A lone tryptophan stands at one edge of this binding site, on a helical surface that mixes hydrophobic side chains with arginines and acidic residues. The target is a PBS lyase HEAT domain repeat-containing protein from Planctomycetaceae, possibly a single domain of it.

Target sequence: MTIEQLSTLLRLLANPTTPHTSLEMWDRISAFGWDDCVPVLIRELETGESDVKRLVMGVLWQEVEHLGPERVQPFVTFILPLLGDSDRLVRMAAIQAVRDLHLQESITLLRRIVCEDDRPLAAEALVALMELDSDLLDDLVEAARARTDR

The starting design is a 64-residue minibinder that meets the target with two helices.

Starting sequence: SEIEEILEKFREIIEEYGEELMDSEGLPPSEKREIRRKYRFKIRTFVFLHIDPVQDFLFSLLAS

The two are predicted to dock like this:
Amino acid sequence: MTIEQLSTLLRLLANPTTPHTSLEMWDRISAFGWDDCVPVLIRELETGESDVKRLVMGVLWQEVEHLGPERVQPFVTFILPLLGDSDRLVRMAAIQAVRDLHLQESITLLRRIVCEDDRPLAAEALVALMELDSDLLDDLVEAARARTDR
Amino acid sequence: SEIEEILEKFREIIEEYGEELMDSEGLPPSEKREIRRKYRFKIRTFVFLHIDPVQDFLFSLLAS
Repeated sequence: MTIEQLSTLLRLLANPTTPHTSLEMWDRISAFGWDDCVPVLIRELETGESDVKRLVMGVLWQEVEHLGPERVQPFVTFILPLLGDSDRLVRMAAIQAVRDLHLQESITLLRRIVCEDDRPLAAEALVALMELDSDLLDDLVEAARARTDR
Repeated sequence: SEIEEILEKFREIIEEYGEELMDSEGLPPSEKREIRRKYRFKIRTFVFLHIDPVQDFLFSLLAS
């Protein structure tokens, strides 16, 4: 299977009218071999259509338990910009991906989303922050108390 | 204060979640996923109810 064939498969699987299951999707992608998929998956995160970007992030999340953090690492710099994507569904998928992949590098961007994005995305970003930064809530309580004491 | 009280309730939910996850260490992955889903829903609901004052407070801290 060529790189072009894999890209075509990803677009087919990202189409919501295409009948498939998560297991069928994994079987098709894994038959390629993970290391051979990586460049194609990265390209789609950079320049792919919104549906395909969302699919790729879902693929990474579902494989994280099998792949381990080292094999996720090449994708980090390509996922982080998607937190600012123009498509809100891509931004939502990116918030969920950084949470489930445990990407500590996302914390500053998530704080911006909490403050600036639509309420559903802000709420999801705050949920993600609480899971990624275990000290954050204690720090916020301390800051609120300091403000009251002034 | 109102924001301090909101954040304290938030902390209680997060601590309960952490305790339940710790107690679940020996459980199957499917049961751990249900615990995460339960508490993520609970946290999301609480945040959505109080998002305006929480956003204002966080913005004031992050902007400083």

Every structure and binding outcome here comes from computation rather than experiment. Each trial makes one substitution in the binder and is compared with the current lead, the best design up to that point.

## Trial 1: E8A

The predicted binding outlook for E8A is neutral. In the binder's first helix, E8 lies against target V141 and forms a salt bridge with target R145. Alanine gives up the bridge and only grazes V141. Binder E4 also pairs with R145 in the starting design, which may make the loss tolerable. The starting design remains the current lead.

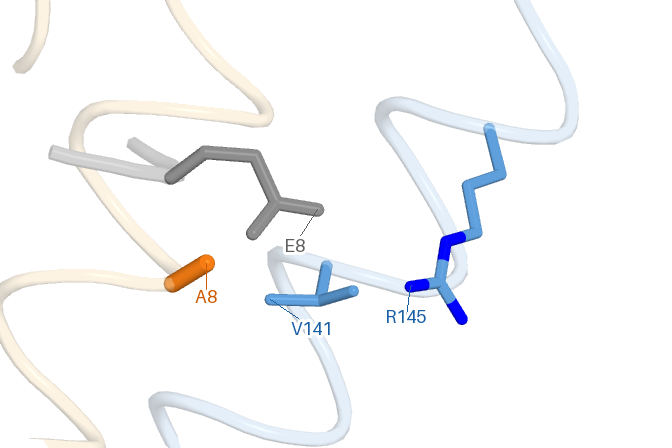
E8A near target V141 and R145, with the old side chain in gray, the new one in orange and target residues in blue. Throughout, dashed lines are the polar contacts of just the one model drawn; the text follows the consensus of the predictions, so the two can differ.

## Trial 2: R44A

With R44A, the binder's predicted affinity holds steady. R44, in the second helix, forms a salt bridge with target E124 but also sits near the positive charge of target R99. Alanine removes both interactions and just brushes target V127. The lost attraction and the relieved repulsion may roughly cancel, and the substitution is not kept.

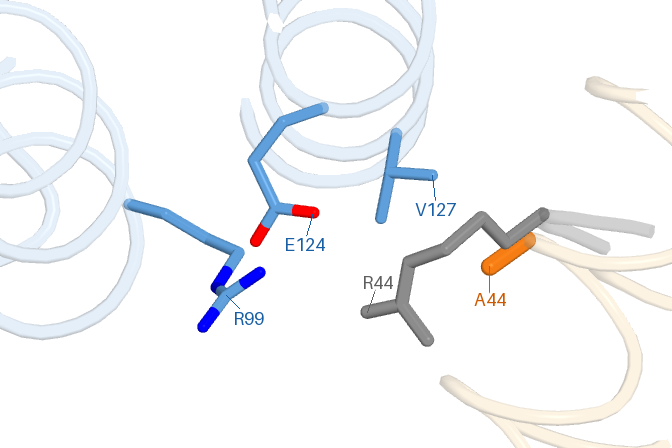
R44A with target R99, E124 and V127.

## Trial 3: F10L

For binding to the target, F10L is predicted to be highly beneficial. F10, in the first helix, rests on a hydrophobic patch formed by target L126, M130 and L137. Leucine keeps M130 and L137 but no longer reaches L126, and the hydrogen bond from binder S1 to target T148 also disappears.

These contacts do not explain so large a gain. Possibly the smaller, more flexible side chain lets the helices settle together more comfortably than a rigid ring does. The F10L variant becomes the current lead.

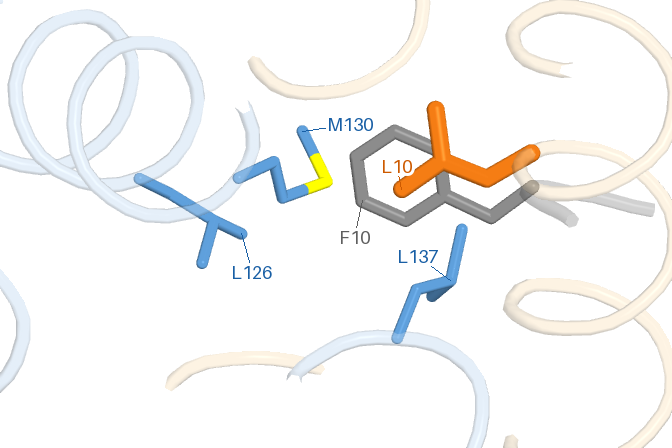
F10L with target L126, M130 and L137.

## Trial 4: F57V

Variant F57V behaves in the model as a binder equivalent to the current lead. Near the end of the second helix, F57 covers target L140, A143, A144 and R147. Valine retains all but R147, while small gains and losses appear elsewhere. A smaller hydrophobic group seems sufficient for this patch, but it offers no advantage and F57 stays.

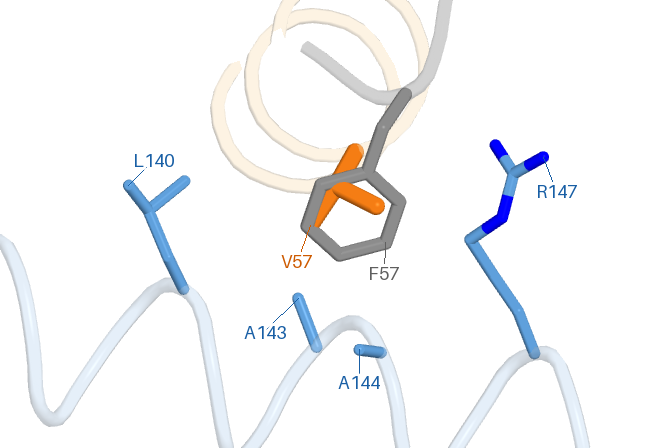
F57V with target L140, A143, A144 and R147.

## Trial 5: E8L

The model suggests that E8L leaves recognition of the target about the same. Leucine cannot form the glutamate's salt bridge with target R145, but it still packs against target V141. Hydrophobic contact with the valine may make up for the missing charge. The current lead keeps E8.

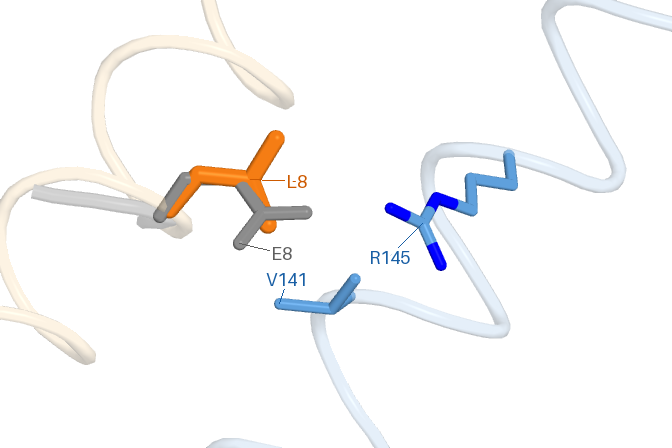
E8L with target V141 and R145.

## Trial 6: I51A

For I51A, the computed binding outlook is negative. From the second helix, I51 reaches target R119, A122 and A123, whereas alanine contacts only R119. Nearby, binder F48 also loses touch with A123. The target's two alanines have very short side chains, so the binder probably has to supply the bulk that closes the gap. I51 is retained.

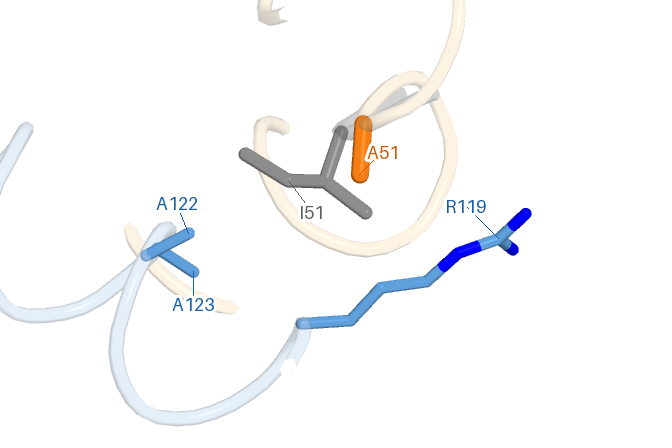
I51A with target R119, A122 and A123.

## Trial 7: S60T

When S60T modifies the binder, its modelled affinity is essentially unchanged. In the current lead, S60 lies near the end of the second helix and makes only glancing contact with target R147. Threonine does the same. It preserves the hydroxyl, and its extra methyl group appears to find nothing useful to do, so serine stays.

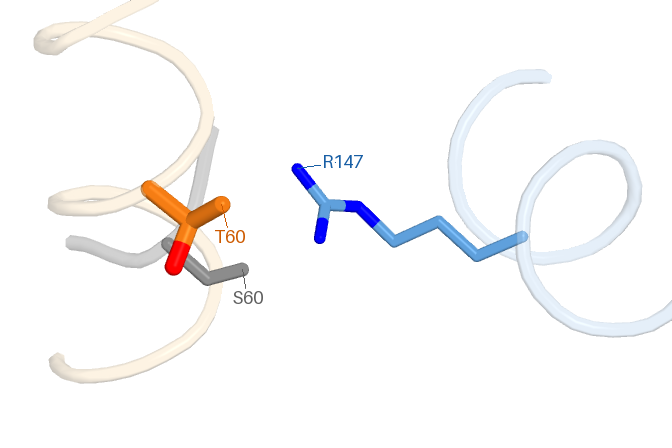
S60T beside target R147.

## Trial 8: R40P

R40P is predicted to be severely detrimental to binding. R40, in the second helix, lies along target R99 and forms salt bridges with target D100 and E131. With proline, the model cannot place the binder with confidence, so there are no reliable new contacts to compare.

Proline removes the positive charge and also lacks the backbone NH that a helix needs for hydrogen bonding. Either could be responsible, and this trial cannot separate them. The substitution is dropped.

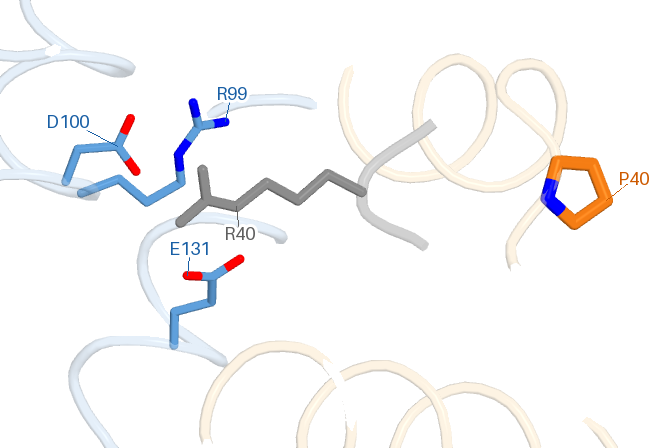
R40P, with the variant laid onto the earlier design's pose, beside target R99, D100 and E131.

## Trial 9: E8A

E8A, now made in the design carrying F10L, behaves in the model as a compromised binder. As before, alanine loses the salt bridge to target R145 and most of the contact with target V141.

Leucine is tolerated in this same background, which suggests that losing the bridge is affordable as long as the packing survives. The contacts do not explain why alanine is harmless in the starting design, but a neutral result evidently need not carry over to a new lead. E8 stays.

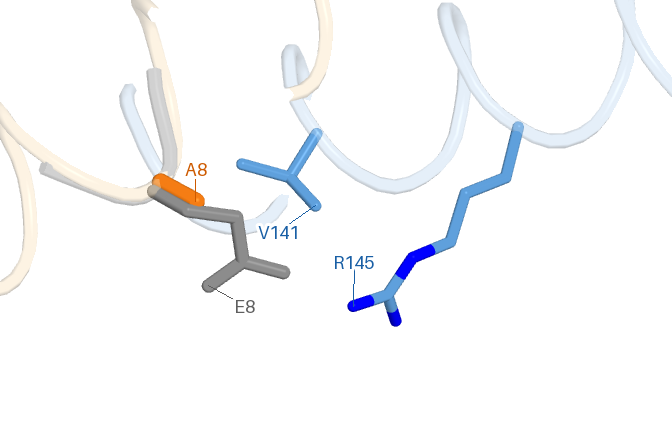
E8A in the F10L background, with target V141 and R145.

## Trial 10: Q55F

The model suggests that Q55F greatly enhances recognition of the target. Q55, in the second helix, makes a hydrogen bond to the backbone of target V114. Phenylalanine gives that up and settles against target R119, A122, A123 and L126. The alanines, the leucine and the hydrocarbon part of the arginine offer a largely nonpolar bed, which plausibly suits a ring better than an amide.

The pose adjusts too. At the other end of the helix, binder P29 gains contact with target E65 and H66, and binder R33 hydrogen-bonds to the backbone of target Q62, while binder R40 loses its bridge to target E131. Some of the gain may therefore arise far from the ring. Q55F joins F10L in the current lead.

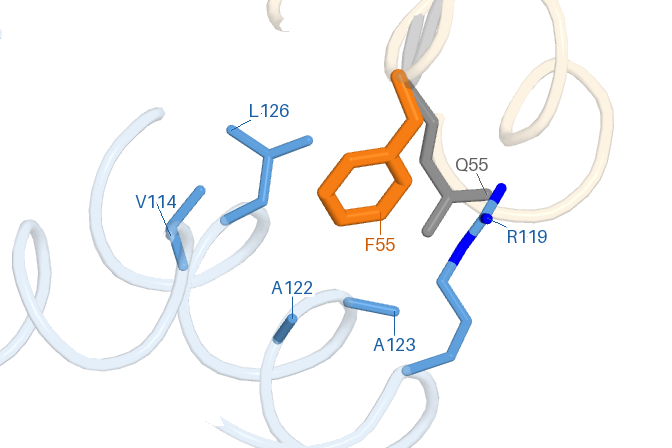
Q55F, with the old binder laid onto the new pose, beside target V114, R119, A122, A123 and L126.

## Trial 11: S60E

The modelled binding outlook for S60E is negative. In this lead, S60 hydrogen-bonds to target R147, and glutamate turns that contact into a salt bridge. However, binder P29 comes away from target E65 and H66, and binder E4 loses a hydrogen bond to target T148. An exposed ion pair often gains little over contact with water, and this one may not repay the changes elsewhere. Serine is kept.

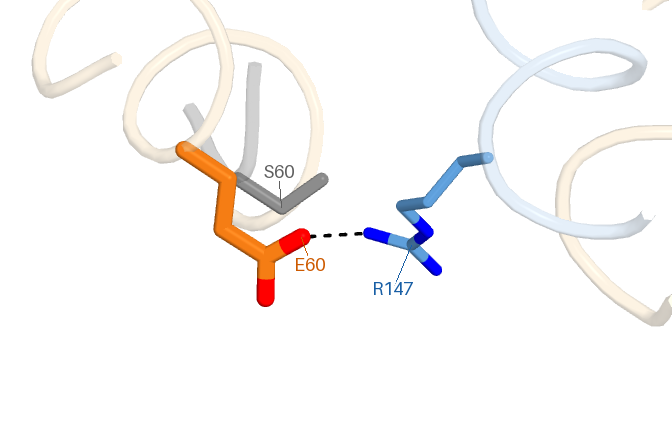
S60E beside target R147.

## Trial 12: I51A

With I51A in the lead that now carries F55, predicted affinity falls sharply. Isoleucine packs against target A123, while alanine merely brushes target R119. The distant contacts from binder P29 to target H66 and from binder R33 to target Q62 are also lost.

Alanine has now fared worse here in both backgrounds. Position 51 is one helical turn from F55, and both touch target A123, so the larger penalty may reflect disruption of a shared hydrophobic cluster. I51 stays.

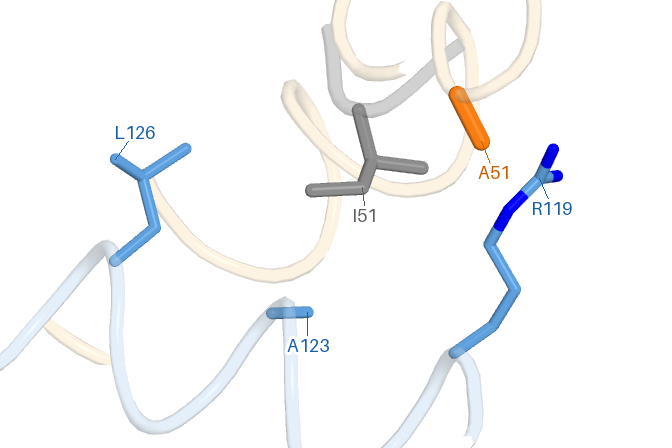
I51A in the Q55F background, with target R119, A123 and L126.

## Trial 13: L61M

For binding, L61M is expected to be detrimental. Near the binder's C-terminus, L61 rests on target A143. Methionine keeps that contact and extends to target L140, but binder P29 loses its hold on target E65 and H66. The local contacts give no reason for the decline. The longer side chain may favor a slightly different pose that fits less well overall. Leucine is retained.

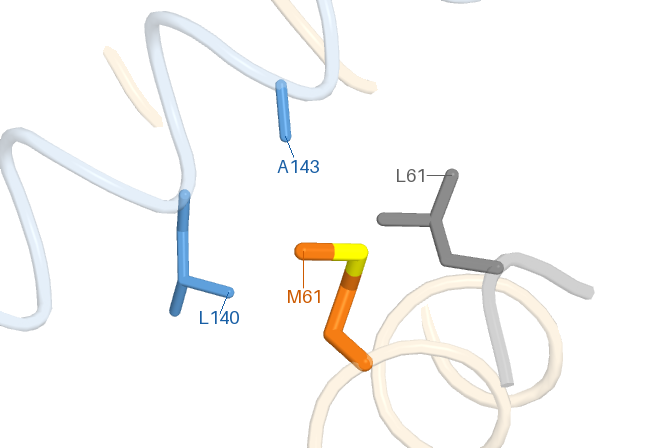
L61M, with the old binder laid onto the new pose, beside target L140 and A143.

## Trial 14: Y17N

Variant Y17N is modelled as a badly compromised binder. Y17, in the first helix, only skims target H102 and E131, and asparagine makes no consistent contact with the target. Binder P29 and R33 also lose contacts with target Q62, E65 and H66.

Such light direct contact hardly accounts for the size of the drop. Tyrosine may help support the binder's own fold, and asparagine is both smaller and a poor helix former. Y17 stays.

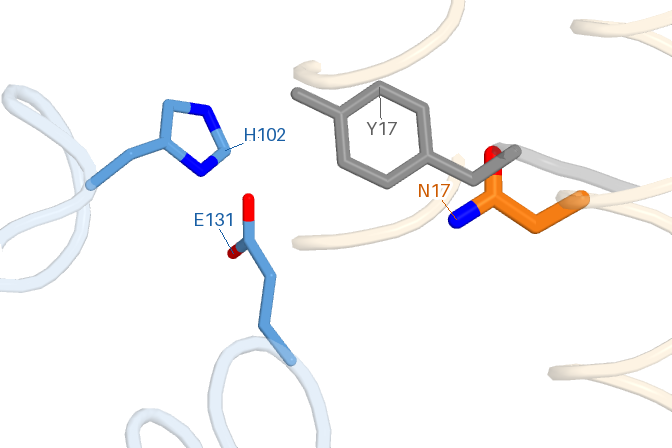
Y17N with target H102 and E131.

## Trial 15: R11F

The model suggests that R11F strongly hinders recognition of the target. R11, in the first helix, lays its long side chain across target L137 and V141 and forms a salt bridge with target D138, despite the nearby positive charge of target R145. The phenylalanine variant has no trustworthy predicted placement. A ring could offer hydrophobic contact, but it cannot pair with D138 or bend as arginine does, which may explain the result. R11 is kept.

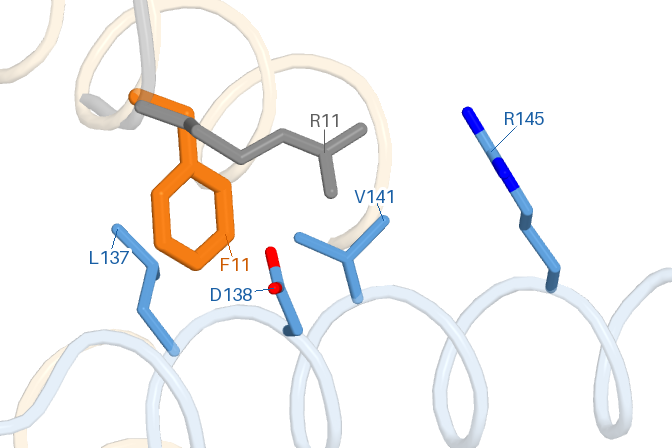
R11F, with the variant laid onto the earlier design's pose, beside target L137, D138, V141 and R145.

## Trial 16: R33F

For R33F, the predicted binding outlook is negative. Early in the second helix, R33 forms a salt bridge with target E63, lies against target E65, and hydrogen-bonds to target H66 and the backbone of target Q62. Phenylalanine trades all of this for contact with target W61, and binder P29 loses its neighboring contacts. This acidic, polar edge seems better served by a charged hydrogen-bond donor than by a ring against the tryptophan. R33 stays.

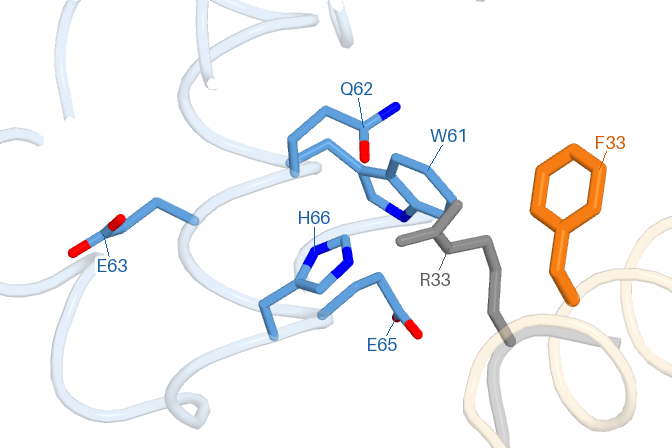
R33F with target W61, Q62, E63, E65 and H66.

## Trial 17: R40K

When R40K modifies the binder, its predicted affinity rises. In the current lead, R40 packs against target W61, R99 and D100, forms a salt bridge with D100, and hydrogen-bonds to R99 through its own backbone. Lysine leaves W61, moves the salt bridge to target E131, and adds a hydrogen bond to the backbone of R99. Binder R36 also gains contact with target E65.

Lysine preserves the charge and helical character that proline removes, and its compact tip may fit better beside the target's arginine. The E131 bridge is unlikely to be the whole reason, since R40 regains it in several variants that fare worse. R40K is carried forward.

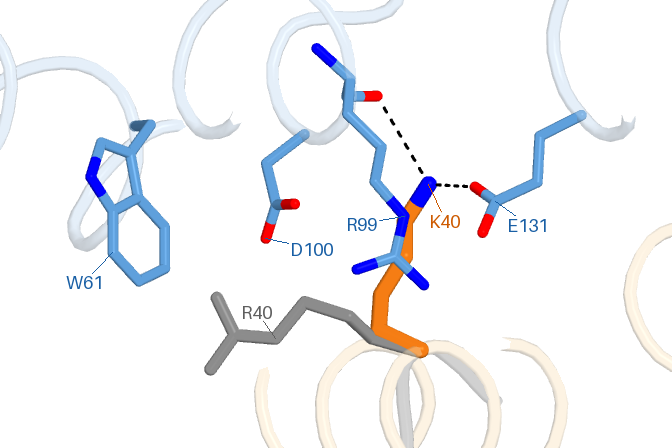
R40K with target W61, R99, D100 and E131.

## The final design

The best design overall combines F10L, Q55F and R40K. It is predicted to bind far better than the starting design, and its modelled interface is confident.

Final sequence: SEIEEILEKLREIIEEYGEELMDSEGLPPSEKREIRRKYKFKIRTFVFLHIDPVFDFLFSLLAS

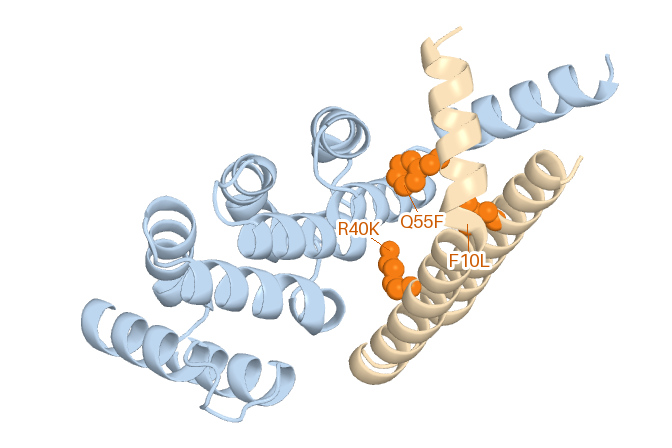
The whole final complex, with the target in pale blue, the binder in pale orange and the side chains that differ from the start as orange spheres.

## What this target wants

The predictions favor a hydrophobic center with enough bulk in the right places. Binder F55 covers target R119, A122, A123 and L126, with I51 alongside it on A123. Against target M130 and L137, binder position 10 does much better with leucine than with phenylalanine, while position 57 accepts either phenylalanine or valine.

Around that center, the model prefers long, positively charged side chains: binder R11 facing target D138, R33 facing target E63, and K40 facing target D100 and E131. Binder position 8 accepts glutamate or leucine, position 60 accepts a small hydroxyl side chain, and R44 is dispensable, at least in the starting design.

In the binder, the predictions argue against alanine at 51 and, once L10 is present, at 8. They also disfavor phenylalanine at 11 or 33, proline at 40, asparagine at 17, glutamate at 60 and methionine at 61. Several of the weaker variants lose the contact between binder P29 and target E65 and H66, even when the substitution is far away, so a new local contact is best judged by what happens across the whole interface.